Scientist: How does a small protein grip a surface where exposed hydrophobic side chains lie among acidic ones? It has to cover the first kind without stranding the charges of the second. That is the problem on this RimJ/RimL family N-acetyltransferase from Bacteroidota.

The target sequence is: MKLIPISNSLEENSSFLEAQDCPPIIDAMMDYYQKIGYNFPWVGYFAVDENKNPVGTGGFKGVPNNGKIEIAYHTFGMHEGKGIGTAICNELVSIAQNSDPSVLITARTLPVESSSCSILRKNGFTNLGVVIDPEDGEVFEWVIEKPIQP

The starting 93-residue minibinder is: MKTLDELLNESDIFIVITKDGKKKRMTSEELKEYIKKHSDKEPKLHPSKKKGGEDSYEYIKMLLKGSYFKLYAIEKNEKGEYVLTLKSEGRLF

Folding the sequences together gives this model.
Amino acid sequence: MKLIPISNSLEENSSFLEAQDCPPIIDAMMDYYQKIGYNFPWVGYFAVDENKNPVGTGGFKGVPNNGKIEIAYHTFGMHEGKGIGTAICNELVSIAQNSDPSVLITARTLPVESSSCSILRKNGFTNLGVVIDPEDGEVFEWVIEKPIQP
Amino acid sequence: MKTLDELLNESDIFIVITKDGKKKRMTSEELKEYIKKHSDKEPKLHPSKKKGGEDSYEYIKMLLKGSYFKLYAIEKNEKGEYVLTLKSEGRLF
């Protein structure tokens, strides 16, 4: 499984325009980039399998701000239950750590127990409790704990 | 590209299939209210591009509210009614 950037150029996204589920995602991400800018690597990604088939999305909400960066990810319905969400989450954490080792990596979930909570725990995130998201209302706030090297 | 208003004018009744497979019949006005509830902007209809071995449907449509999306496949049944099937939902960003 590999993450491919969703570009702010329609031409660069052309290989995904042939996939049934990708065109509306491309539109939404390009609209999002008009609001916040395109700031690689802090962008959206398609997750692809070994055959280059899209299996999900992952990305960052904006750019690092106040020492934090929020991630989001999604596994397409036909690919759920195969560990793909865990893999996307892991790759996003890796991108963030490699790009800015000082940043705290956060995520938000609905404030109920779910598979999303399990994925975050598997990737080393700790639940900080409920906060208010300006767009989504009450959510769980999660943060990744950096390992202490000996 | 067909607009949302053009789709809504083509039929009085729409069938919405939820993730659990349940069917809900909506009038065009009920569907308009449903879309408004689940999307911050009027969503665009995207023509479906067939690949060999995939089911054929006329359009794909994304409802996006905040960071949460719902992705629907849209096709006509044998009676000429539009059927919206939820393909995927989650957080996009």

Colleague: The structures here are modelled, and every effect on binding is a computed judgment of the interface, not a measurement. Edits are always to the binder, and each variant is compared with its parent, the best design so far.

Scientist: Take K65L/K87Q/E89R. These binder strand residues only graze the target, at D136, G77 and H74 respectively. What happens?

Colleague: The variant is expected to be a much weaker binder, with no reliable pose. Such light contacts don't explain the loss, and no edit can be singled out.

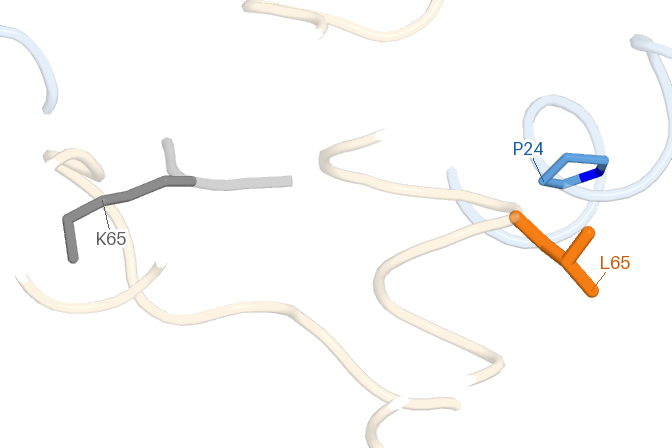
K65L is shown near target P24, overlaid on the parent's pose, with the old side chain gray, the new one orange and target residues blue. These views use one predicted model apiece and draw its polar contacts as dashes; the text counts only contacts that most of the models share.

Scientist: What about K41E/R91K? The binder's loop residue K41 sits near a like charge, target K35, while R91, on strand 5, forms a salt bridge with target D136.

Colleague: The pair is predicted to weaken binding greatly, and the model cannot place the binder with confidence. Any relief of repulsion at K35 is evidently not enough.

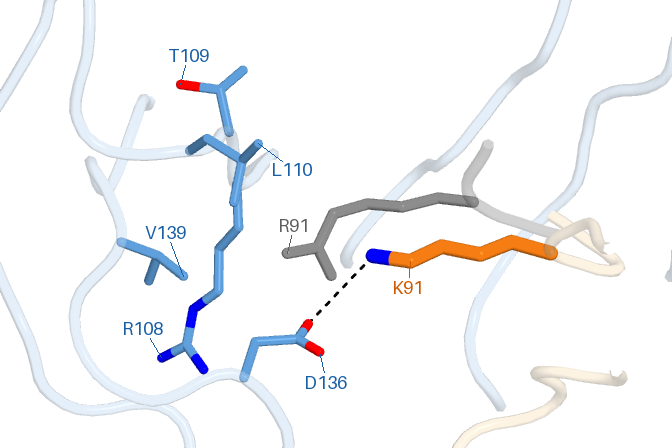
R91K is shown with target R108, T109, L110 and D136.

Scientist: And F69Y/R91Y/F93I? Binder F69 rests against target H74, R91 pairs with D136, and the terminal F93 lies against Y32.

Colleague: This is expected to be a far weaker binder, again without a dependable pose. It removes a charge and alters both aromatic contacts, so the cause is unresolved.

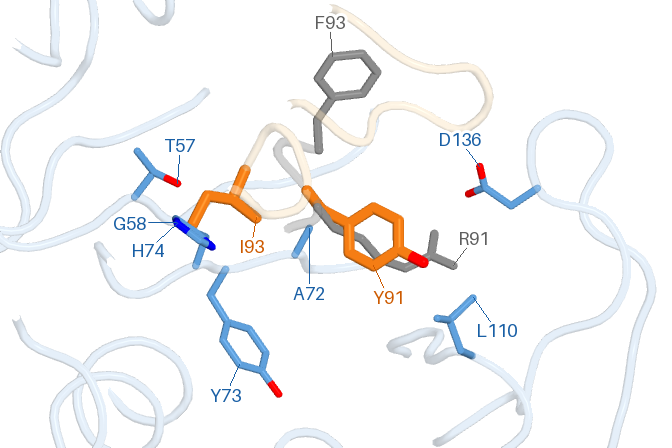
F93I and R91Y are overlaid on the parent's pose near target A72, Y73, H74 and D136.

Scientist: Suppose R91K comes alone, at that same salt bridge to target D136?

Colleague: Even that is predicted to weaken binding sharply, leaving the pose uncertain. Lysine keeps the charge, so arginine's reach or its flat, hydrogen-bonding guanidinium group probably matters. This edit could also account for the K41E/R91K result.

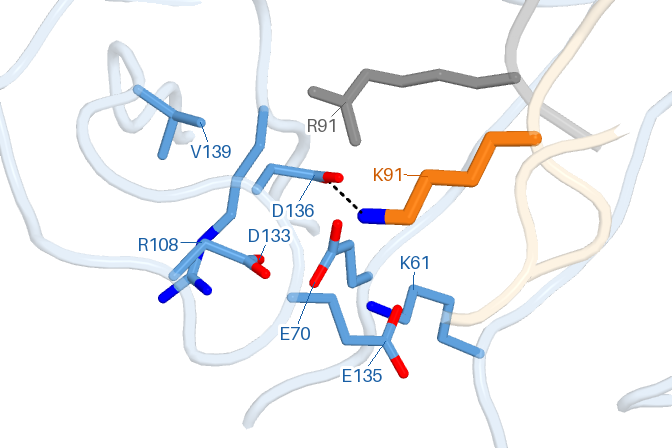
R91K is shown among target K61, E70, R108, E135 and D136.

Scientist: How does S88T/F93Y fare? Binder S88, on strand 5, hydrogen-bonds to target H74, and F93 contacts Y32.

Colleague: It is predicted to strengthen binding and becomes the parent. T88 keeps the hydrogen bond and also packs against H74, while Y93 touches both M29 and Y32. Binder K87 gains a salt bridge to target D21. Both edits add a little bulk while preserving the original chemistry, which may improve the fit.

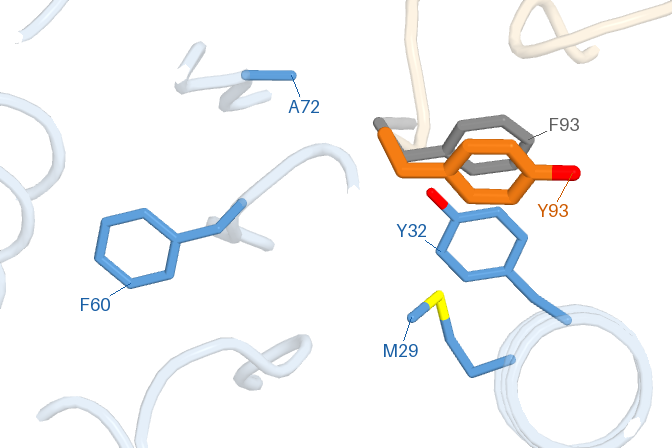
F93Y is shown with target M29 and Y32.

Scientist: In this parent, binder K41 forms a salt bridge with target D31. What does K41R do?

Colleague: It is expected to give a weaker binder, so the parent stands. R41 loses the bridge and lies near target K35. In this setting, the longer side chain seems to trade attraction for repulsion.

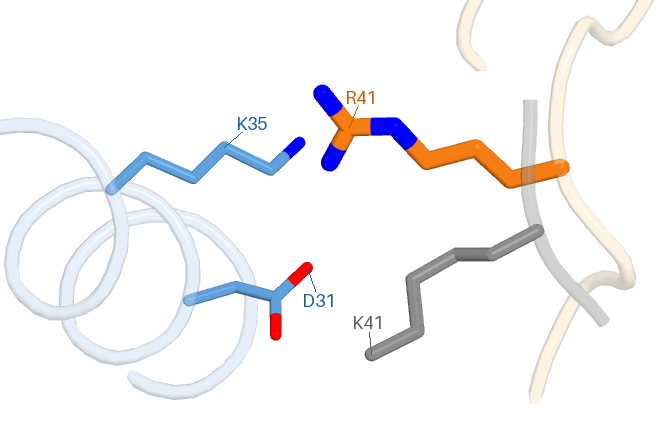
K41R is shown with target D31 and K35.

Scientist: Consider H46F/M62L/E89S. The binder's loop residue H46 touches target P23 and P24 and hydrogen-bonds to D27. M62, on strand 3, covers P24 and I25, and E89's backbone bonds to H74.

Colleague: Together they are predicted to weaken binding. F46 packs against P23, P24 and D27, but L62 has no stable partner and S89 only brushes H74. Those losses may outweigh the new contacts that binder K44 and Y68 make elsewhere.

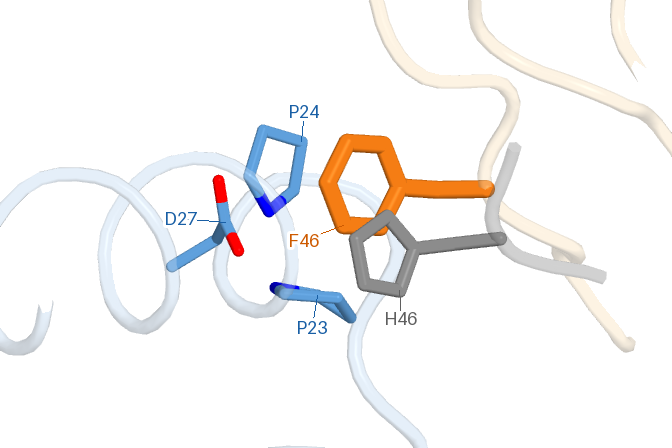
H46F is shown with target P23, P24 and D27.

Scientist: What of K50V/M62I/K87R? Binder K50, in a loop, has no lasting contact. M62 covers target P24 and I25, and K87 bonds to Q20 and pairs with D21.

Colleague: This is expected to be a stronger binder, and all three edits carry forward. V50 reaches Q20, I62 sits on P24, and R87 lies against Q20 and D21, keeping the salt bridge. Closer packing around this target loop may help. Binder S67 gains hydrogen bonds to target K61 and D136, while R91 gives up its D136 bridge, so that pairing appears dispensable.

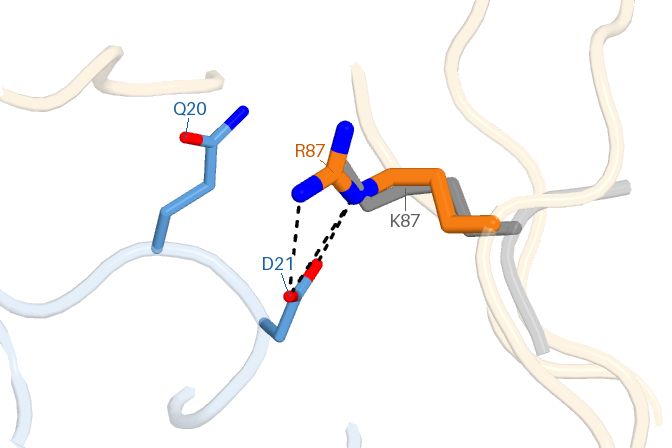
K87R is shown with target Q20 and D21.

Scientist: Then F69Q/R91Y? Binder F69 still rests on target H74. R91 now pairs with E70, packs against A72 and bonds to the R108 backbone, though it lies near target K61's positive charge.

Colleague: The edits are predicted to weaken binding severely, and no convincing pose emerges. Tyrosine cannot form arginine's salt bridge, and glutamine lacks phenylalanine's ring. Either loss could be responsible.

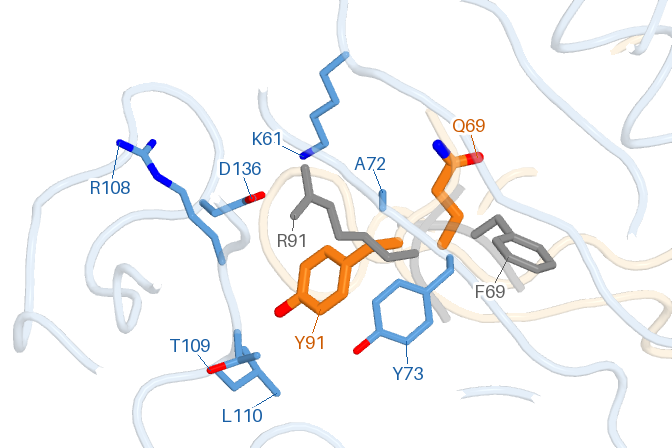
R91Y and F69Q are shown with target K61, A72, Y73 and R108.

Scientist: What about I62T, where the binder's isoleucine sits on target P24?

Colleague: A much weaker binder is expected, with no trustworthy pose. Threonine is branched like isoleucine but smaller and polar, which suggests that this part of the target helix needs substantial nonpolar cover.

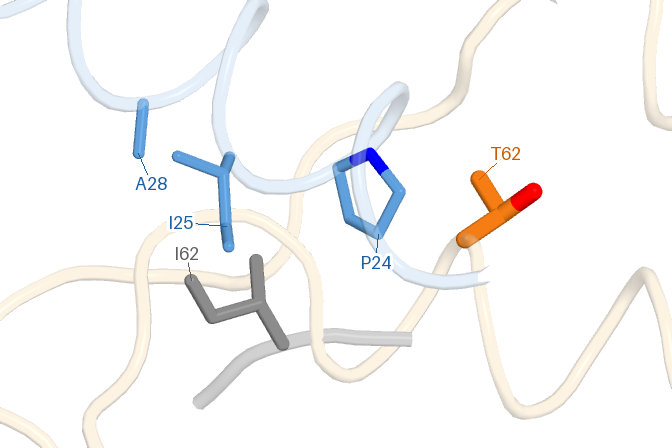
I62T is overlaid on the parent's pose near target P24, I25 and A28.

Scientist: How about K41R/K61V/L64N? Binder K41 pairs with target D31. On strand 3, the binder's own K61 has no persistent contact, and L64 grazes target A28.

Colleague: The combination is predicted to strengthen binding and becomes the parent. R41 now bridges D27 and D31 and packs against A28, and binder K44 also pairs with D27. V61 and N64 gain no contacts. Since K41R alone was unfavorable in an earlier parent, its value seems to depend on its surroundings.

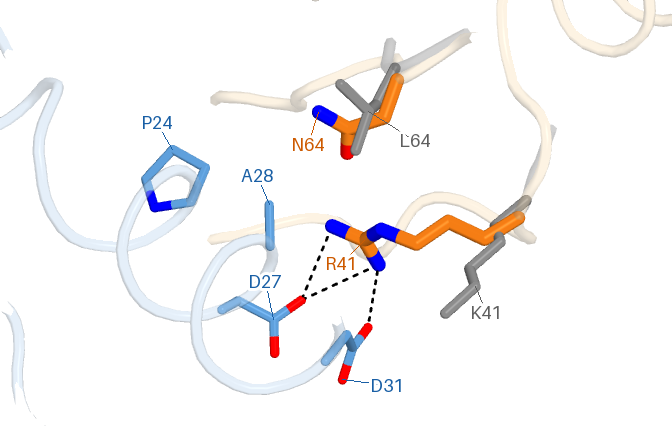
K41R and L64N are shown with target P24, D27, A28 and D31.

Scientist: And I62L/R87A? Binder I62 now spans target P24, I25 and A28, while R87 lies against D21 and forms a salt bridge with it.

Colleague: That is expected to be a far weaker binder. L62 keeps P24 and I25 but loses A28, and A87 reaches nothing consistently. Binder R41 also loses its D27 bridge and nears target K35. Leaving D21 without its partner is a plausible cost, though leucine's shape may contribute.

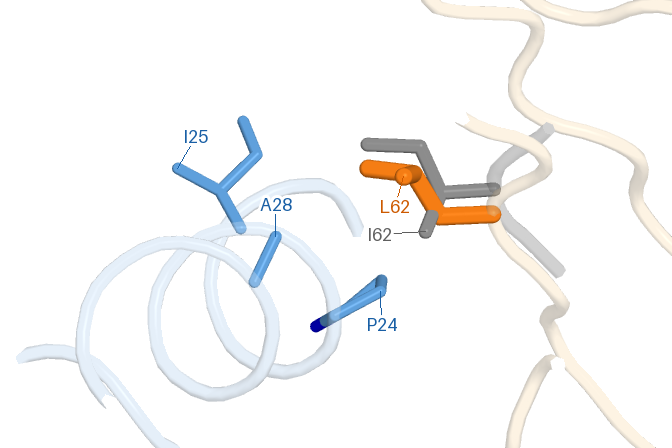
I62L is shown with target P24, I25 and A28.

Scientist: Binder L71, on strand 4, packs against target D21 and P24. What comes of L71K?

Colleague: It is predicted to weaken binding drastically, and the binder has no settled placement. A nearby aspartate doesn't guarantee a home for lysine. Leucine probably supplies a snug nonpolar surface against the proline, where burying a charge would be costly.

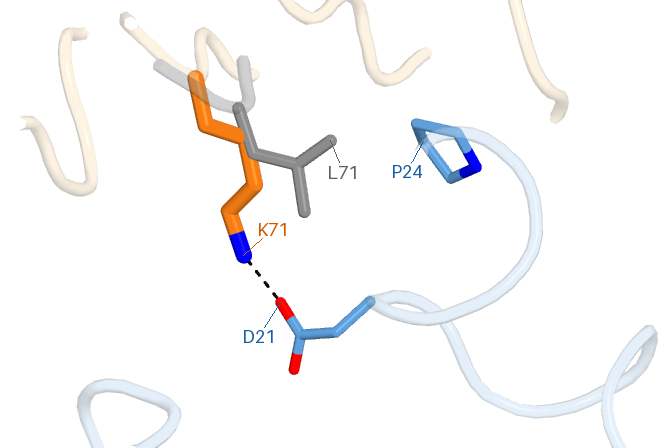
L71K is shown with target D21 and P24.

Scientist: Take R41K/H46F/F69Y. Binder R41 engages target D27, A28 and D31, H46 lies against P23, P24 and D27, and F69 rests on H74.

Colleague: The variant is expected to be a weaker binder. K41 retains only the D31 bridge, F46 keeps histidine's partners, and Y69 merely skims I25, H74 and F76. The thinner contacts at 41 and 69 are the likely costs.

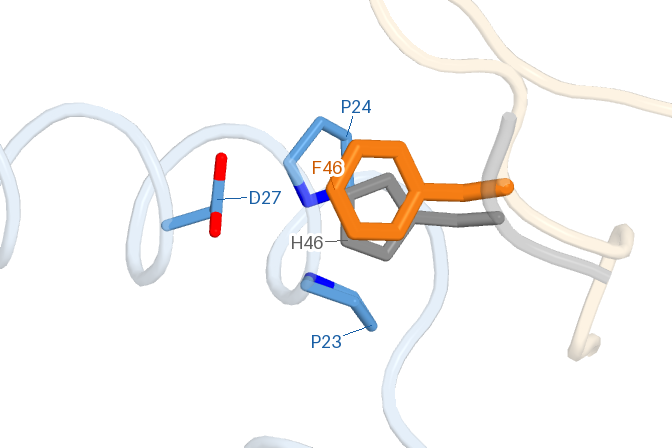
H46F is shown with target P23, P24 and D27.

Scientist: What about H46F alone, against those same target residues, P23, P24 and D27?

Colleague: It is predicted to strengthen binding, and it is kept. F46 has the same partners, while binder K44 adds packing on target D27 and S67 bonds to E135. A nonpolar ring probably suits the prolines better than histidine does. This also points to R41K, F69Y or both as the burden in the previous variant.

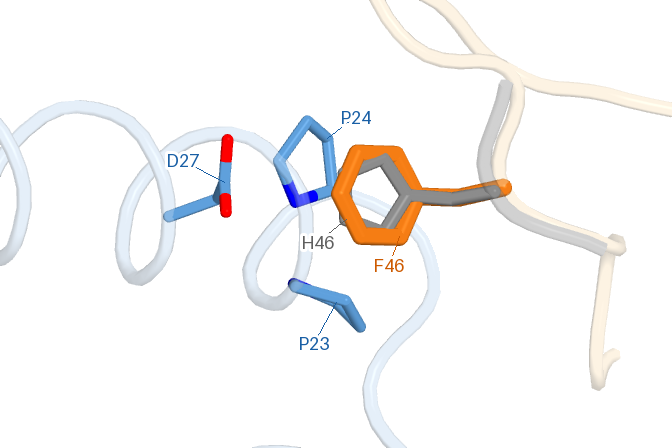
H46F is shown with target P23, P24 and D27.

Scientist: How does Y57F/S67A/L92Q fare? All are binder loop residues. Y57 grazes target Q20, S67 hydrogen-bonds to target K61, E135 and D136, and L92 touches M29.

Colleague: These edits are predicted to weaken binding, so the parent stays. F57 packs against Q20 and Q92 bonds to target T57, but M29 loses its leucine contact and A67 only brushes E135 and D136. Removing serine's hydroxyl may cost more than the new contacts return.

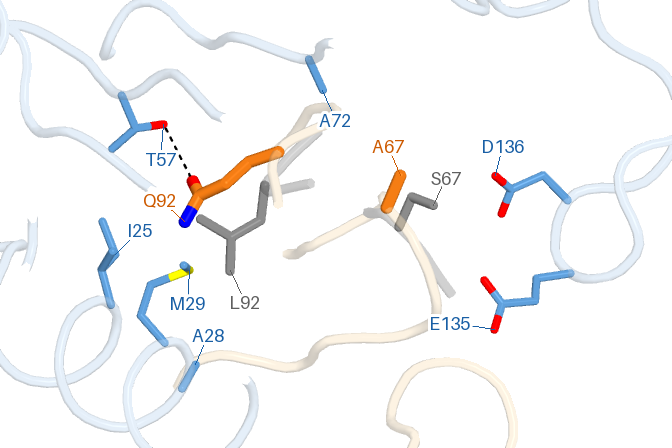
L92Q and S67A are shown with target M29, T57, E135 and D136.

Scientist: And R41Q/I60V/L92M? Binder R41 pairs with target D27 and touches A28. I60, on strand 3, spans Q20, D21 and P24, and L92 contacts M29.

Colleague: A much weaker binder is expected. Q41 only grazes D31, V60 retains just P24, and M92 shifts to I25. Binder L71 also loses P24. Lost charge pairing and thinner packing probably both contribute, though the edits cannot be separated.

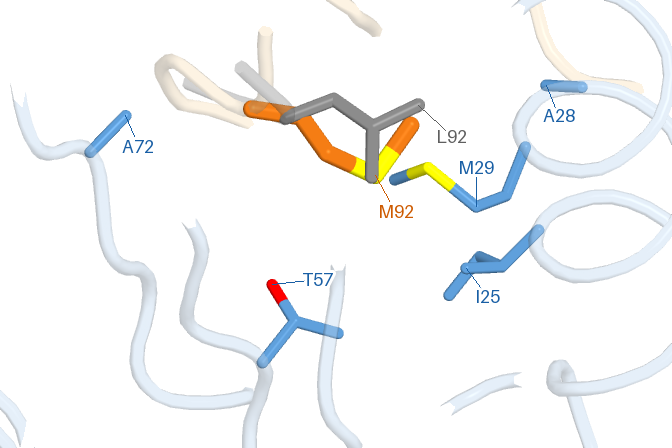
L92M is shown with target I25, A28 and M29.

Scientist: Which design comes out best, then?

Colleague: The one carrying K41R/H46F/K50V/K61V/M62I/L64N/K87R/S88T/F93Y. It has a confidently modelled interface and is expected to be a far stronger binder than the start.

Its sequence is: MKTLDELLNESDIFIVITKDGKKKRMTSEELKEYIKKHSDREPKLFPSKVKGGEDSYEYIVILNKGSYFKLYAIEKNEKGEYVLTLRTEGRLY

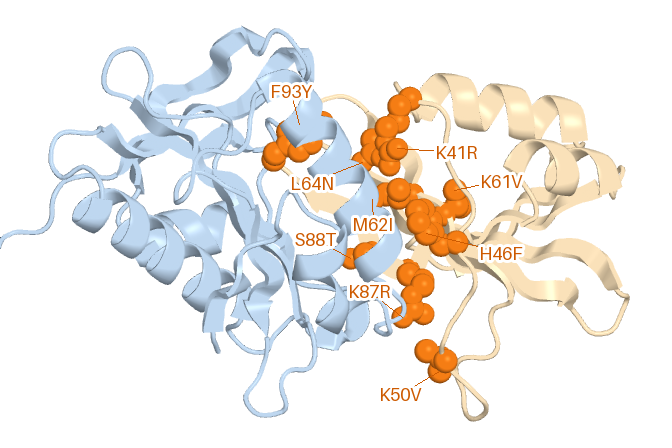
The final complex is shown with the target pale blue, the binder pale orange and the changed side chains as orange spheres.

Scientist: What does this target want from a binder?

Colleague: The predictions favor nonpolar cover for the target helix around P23, P24 and I25, supplied by binder F46, I60, I62 and L71. Around that patch they favor positive partners for target acids: R41 and K44 for D27, R87 for D21, and R91 for E70. Small hydroxyl side chains suit the polar spots, with S67 at target K61, E135 and D136, and T88 at H74. Binder F69 adds a ring against H74, while L92 and Y93 cover M29 and Y32.

The clearest things to avoid, each shown by a single edit, are threonine at binder position 62, lysine at 71 and lysine at 91. Arginine at 41 is favored only in some settings, apparently where it reaches the target's aspartates and stays clear of K35.